Designing a minibinder against a HigA family antidote protein

Our target is a HigA family addiction module antidote protein from Undibacterium, or possibly one domain of it. The site is a group of helices and neighboring loops, where hydrophobic side chains lie among polar and charged ones.

The target sequence is: MKNKPIERDPNRKPTHPGEILKENVLPELRISQAALAKKLNVSRYTISKILQAKASLNAEISVALEAHVGSTAEQWMRMQIAHDLWVARRSAKLY

We start from this 75-residue minibinder: SPSDEEVLNIFPNVDEEELEEIKRYLEAGATVEVYEDKNGNLTVIFYDKDGNILALYFVDPQTGTAIRVKTENLQ

Structure prediction before any mutation:
Amino acid sequence: MKNKPIERDPNRKPTHPGEILKENVLPELRISQAALAKKLNVSRYTISKILQAKASLNAEISVALEAHVGSTAEQWMRMQIAHDLWVARRSAKLY
Amino acid sequence: SPSDEEVLNIFPNVDEEELEEIKRYLEAGATVEVYEDKNGNLTVIFYDKDGNILALYFVDPQTGTAIRVKTENLQ
């Protein structure tokens, strides 16, 4: 069958939630980064950094995402935490 | 189309209420489409028998984290 199980690669970096927002959510909702910043009541600078995976979600932004985009704050934070822990653990092993 | 079991294995980290909702879609004969994007994340779409979207998810298969978009936001 063509539907083989999805294989997990332990070296694959968990997705930063900003990537989901930039690549999947915003195109599907057909809204701009500026419109998202307004919906979440955060600066355009903050949204830009999150979408570039240069800043992390915090709990307040995650609650706002739950209210205005979907899912739960817990799932947004889970995705962020998984990414941040992977990065931190990989950095520790390299040094 | 994936089997019901394959679909449920995409969502290991949704809560019991959301899992039961997904099961109800499958029992009602929903069509499920799964697409892999360029970054290895999944788009999972549930359709009713008339072709209307019941639910849209973005899933990181590495972590099983699922983001559901509110259906009113798809209009």

In the starting design, strands 3 and 4 lay F58 and I67 against target residues that include I20, V25, W76 and M79. The binder's N39, N41 and D60 make polar contacts around target R12, T15 and E19. All structures and effects here come from computation, and none has been measured experimentally. Each step mutates the parent sequence, meaning the best binder so far, and is compared with it.

We begin with S1Q, at the binder's amino terminus, and predicted binding is essentially unchanged. The serine's backbone hydrogen-bonds to target N3, while glutamine finds no lasting partner. That terminal contact seems to be worth little, and we keep the starting sequence.

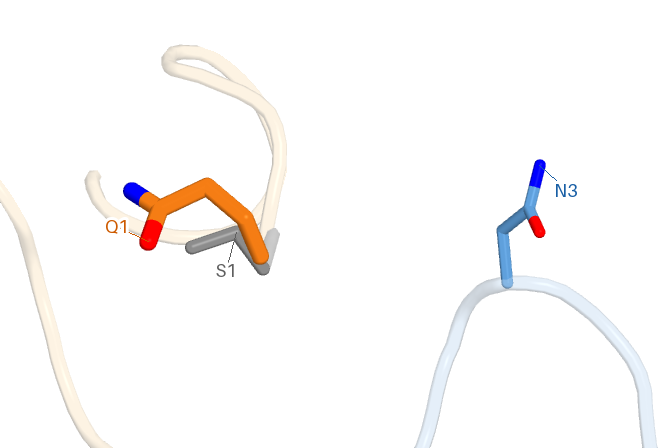
S1Q near target N3, with the old side chain in gray, the new one in orange and target residues in blue. These views use one predicted model apiece and draw its polar contacts as dashes; only those that persist from model to model count as bonds in the text.

Next is T65V, in strand 4, which is predicted to strengthen binding greatly. Threonine rests against target Q75 and M79, and valine against R78 and M79. Binder I67 also gains contact with target I20, and binder N41 a hydrogen bond to target E19. Valine keeps threonine's branched shape but replaces the hydroxyl with a methyl, which probably suits methionine and the hydrocarbon stem of arginine better. T65V enters the parent sequence.

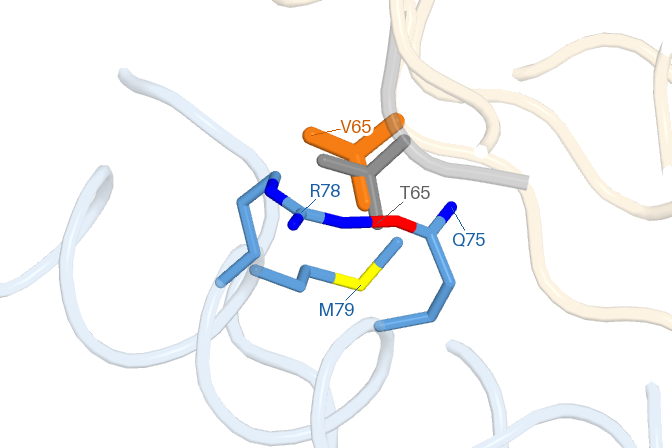
T65V with target Q75, R78 and M79.

Along the same strand, A66N and I67V together are strongly disfavored by the calculation. Position 66 keeps its backbone hydrogen bond to target Q75. At 67, however, the shorter valine touches only target S71 and W76, giving up I20, Q75 and M79. Lost hydrophobic packing is a plausible cause, though the asparagine may contribute too. Neither mutation is kept.

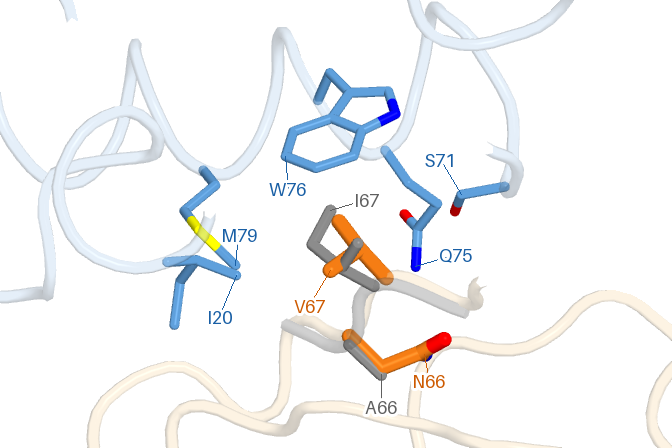
A66N and I67V with target I20, S71, Q75, W76 and M79.

Pairing N39Q, in a loop, with L56A, in strand 3, is predicted to weaken binding sharply. Glutamine retains the backbone hydrogen bond to target R12 but loses asparagine's hydrogen bond and packing with E19, and alanine lacks leucine's reach to target E28. The salt bridge from binder K38 to target E23 also disappears. We cannot divide the cost between the mutations, and both are dropped.

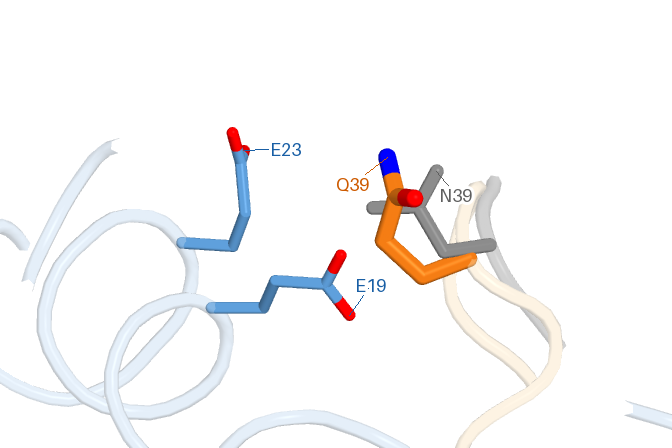
N39Q with target E19 and E23.

Now V14W, in a loop, which the calculation heavily disfavors. Valine only grazes target Q75, and tryptophan makes no persistent contact, while the neighboring binder N13 loses its backbone hydrogen bond to that glutamine. The bulky ring may disturb the loop without offering anything in return, so valine stays.

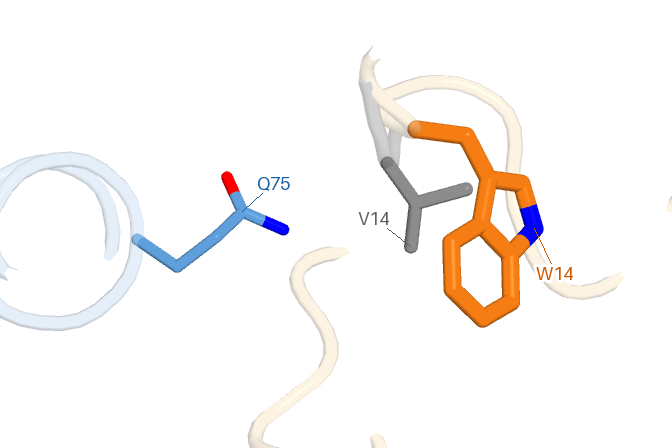
V14W with target Q75.

Back in strand 4, V65F makes little difference to the prediction. Phenylalanine keeps valine's contacts with target R78 and M79 and extends to A82, but binder A66 and I67 lose touch with target Q75, and I67 with target S71. The gain and losses may cancel. The parent sequence keeps V65.

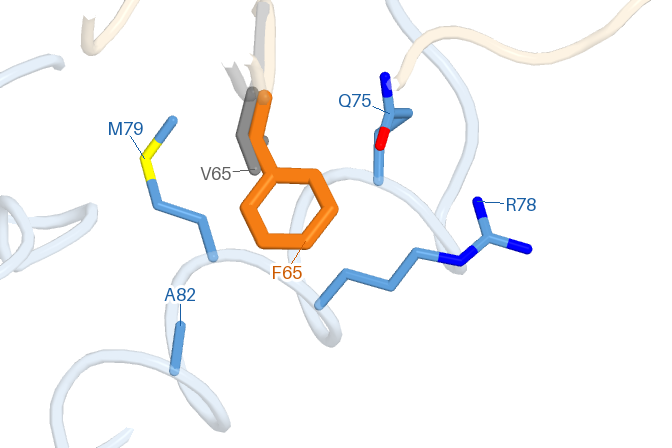
V65F with target Q75, R78, M79 and A82.

The next step combines N41L, in strand 2, with V69M, in strand 4, and is predicted to weaken binding. Methionine keeps valine's contact with target L29 and adds the target's V25, E28 and V69. Leucine still touches target I20, but its side chain cannot make asparagine's hydrogen bonds to target R12, T15 and E19. That polar loss may outweigh the added packing, although neither mutation is tested alone. Both are set aside.

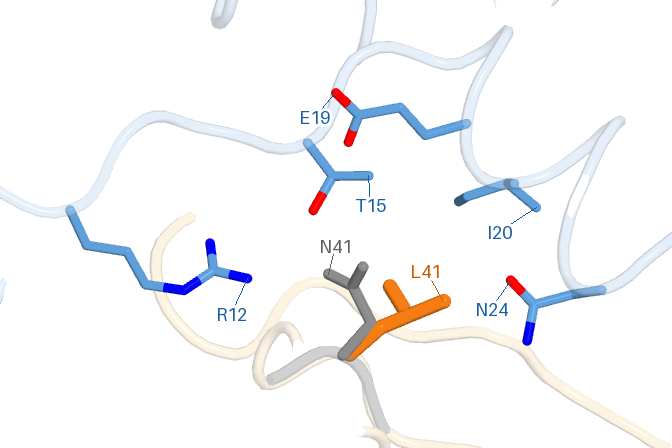
N41L with target R12, T15, E19, I20 and N24.

A66V, in strand 4, is disfavored by a wide margin and discarded. Alanine's backbone hydrogen-bonds to target Q75, but the valine variant cannot be placed reliably on the target, so we have no new contacts to explain the result. One guess, also consistent with the earlier asparagine, is that this position needs a small side chain.

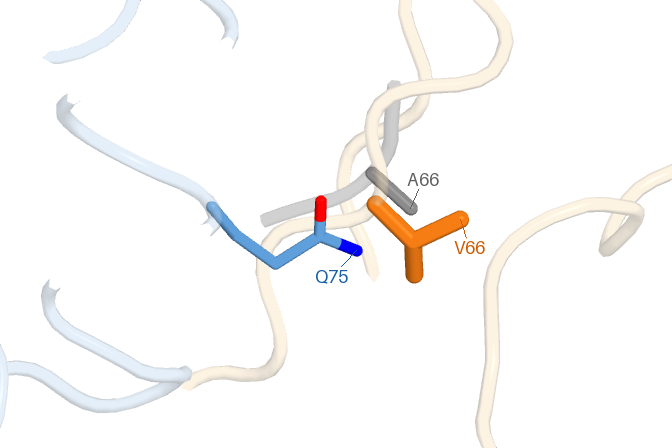
A66V with target Q75.

P61A, in the loop between strands 3 and 4, is expected to weaken binding. Alanine preserves proline's packing against target R12 but loses the backbone hydrogen bond to R8, and binder N39 and N41 lose contacts with target E19. Proline's rigidity may help hold this polar region in position, and it remains in the parent sequence.

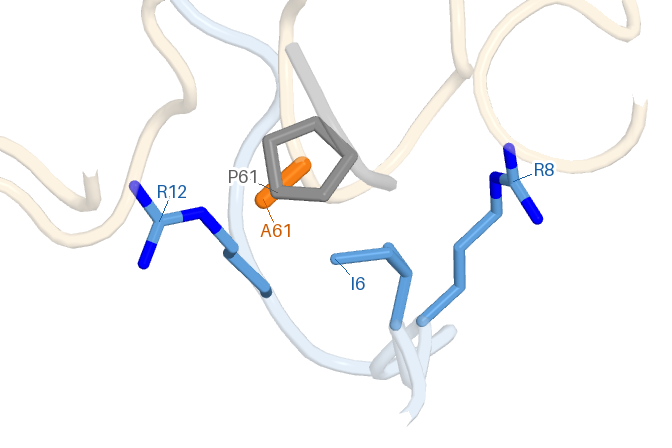
P61A with target I6, R8 and R12.

Then come N39Y and I67F, which together are predicted to weaken binding greatly. In the parent sequence, the loop asparagine bonds to target R12 and E19, and the strand isoleucine nestles among target I20, S71, Q75, W76 and M79. The variant gives no trustworthy model of the complex. Either ring could be too bulky, but that is conjecture, and we carry neither forward.

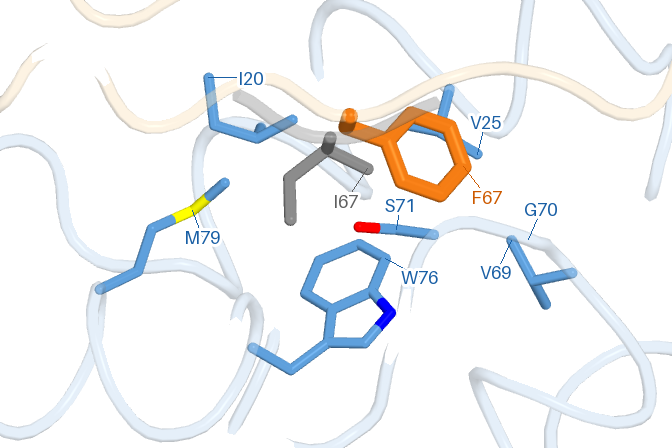
I67F with target I20, V25, V69, G70, S71, W76 and M79.

K70L, just beyond strand 4, is neutral in the calculation. Lysine's hydrogen bond to the backbone of target A67 goes, but leucine keeps the main-chain hydrogen bond with target V69 and the packing against target V69 and G70. The charge appears dispensable, though with nothing gained, lysine stays.

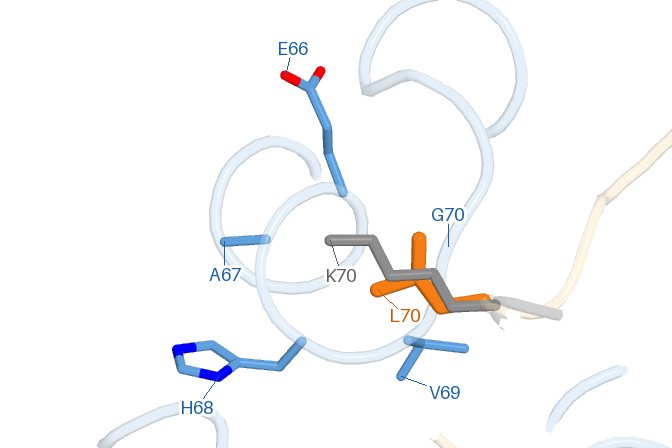
K70L with target E66, A67, H68, V69 and G70.

P12S, in the loop after helix 1, is predicted to strengthen binding. The local contacts do not explain this: proline leans on target R8, serine has no stable partner, and binder I10 loses contact with target I6. Nearby, though, binder D15 gains a salt bridge to target R78, so perhaps removing proline lets the loop settle differently. The parent sequence now carries P12S and T65V.

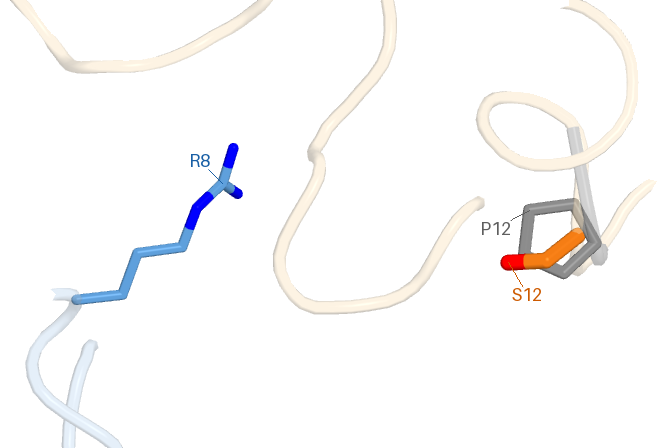
P12S with target R8.

With R68Q, in strand 4, computed binding stays about level. Both residues hydrogen-bond to target S71 through the main chain, which probably explains the tolerance. Binder K70 and N73 shed some contacts at no evident cost. The mutation is not adopted.

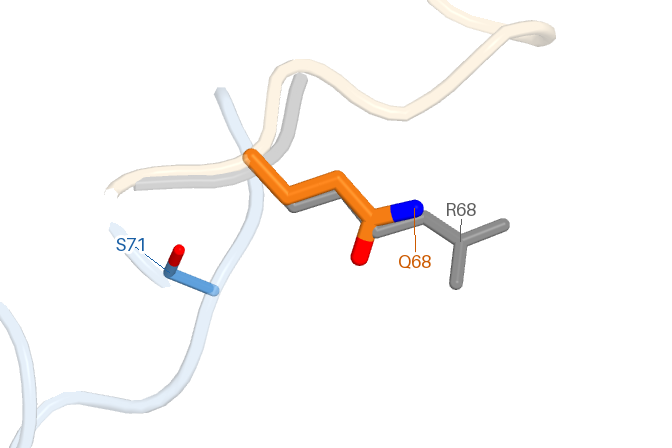
R68Q with target S71.

In the same strand, V65A with I67N is strongly disfavored. Alanine keeps target M79 but no longer reaches R78. Asparagine packs and hydrogen-bonds with target S71 and W76, yet loses isoleucine's contacts with target I20, Q75 and M79. The new hydrogen bonds apparently cannot repay the nonpolar packing this pair removes, and the parent sequence stands.

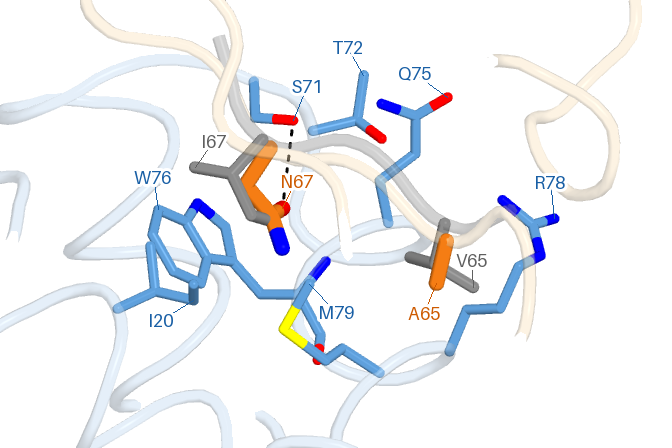
V65A and I67N with target I20, S71, T72, Q75, W76, R78 and M79.

F58Y, in strand 3, together with N73S, in the carboxy-terminal tail, leaves predicted binding much as it was. Tyrosine covers target I20, N24 and V25 as phenylalanine does, presumably because the ring is preserved. Serine loses asparagine's packing against target L29 and its hydrogen bond to the backbone of target H68, while binder V69 picks up L29, perhaps compensating. Neither is retained.

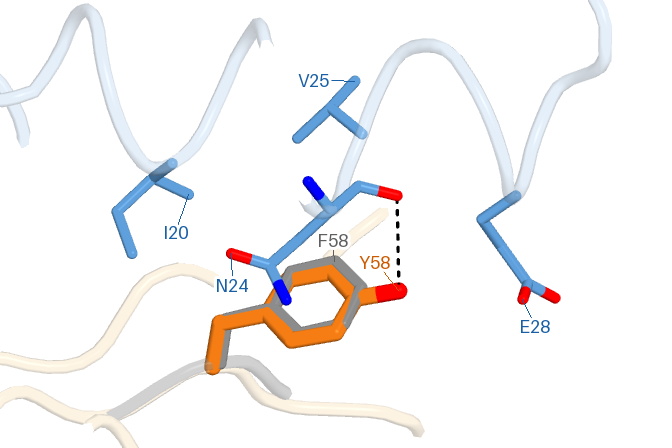
F58Y with target I20, N24, V25 and E28.

Also in the tail, L74S is neither favored nor disfavored. Leucine lies against target E28, whereas serine makes no sustained contact, and binder N73 lets go of target L29 and H68. Those contacts may matter little, or be offset as binder I10 and V65 meet target I6 and Q75, respectively. We keep leucine.

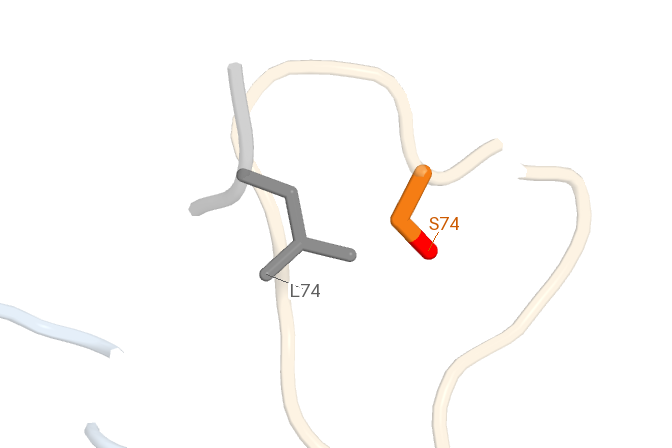
L74S, with the old binder overlaid on the new pose and no target residue near enough to draw.

R68K, in strand 4, combined with N73L, in the tail, is favored by the calculation. Lysine preserves arginine's backbone hydrogen bonds to target S71. Leucine gives up the bond to the backbone of target H68 but packs against the target's V69 as well as L29. A better hydrophobic match is a reasonable explanation, though this step cannot assign the credit to either mutation. Both are carried forward.

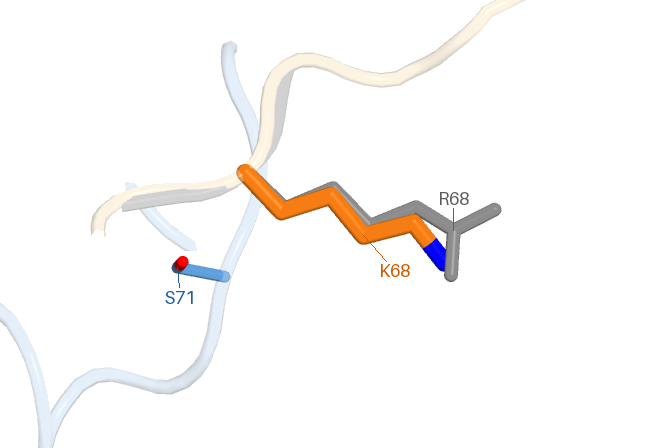
R68K with target S71.

That gives us the best design overall, which carries P12S, T65V, R68K and N73L. It is predicted to bind much more strongly than the starting design, and its interface is modelled with confidence. In this model, binder S12 does hydrogen-bond to target R8.

Its sequence is: SPSDEEVLNIFSNVDEEELEEIKRYLEAGATVEVYEDKNGNLTVIFYDKDGNILALYFVDPQTGVAIKVKTELLQ

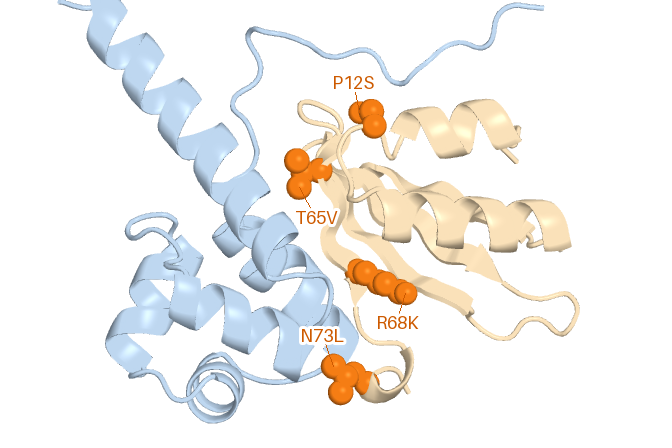
The whole final complex, with the target in pale blue, the binder in pale orange and side chains that differ from the start as orange spheres.

So what does this target want from a binder? The predictions favor a hydrophobic face on strand 4, with isoleucine at 67 against target I20, W76 and M79, and a nonpolar residue at 65 against target R78 and M79. Valine at 65 gives the clearest single gain, and phenylalanine adds nothing further. Alongside, an aromatic ring at binder position 58 covers target I20 and V25, and leucine at 73, favored in combination with K68, covers target L29 and V69.

Around target R12, T15 and E19, the favored designs keep short polar side chains: binder N39 and N41, plus D60, which is never varied. They retain proline at 61 but prefer serine at 12. Binder positions 68 and 70 hydrogen-bond through their backbones and tolerate the replacements tried.

The predictions argue against added bulk at binder positions 14 and 66. With less certainty, because those mutations come in pairs, they also argue against making 67 smaller, aromatic or polar, trimming L56, or giving up the side-chain hydrogen bonds of N39 and N41.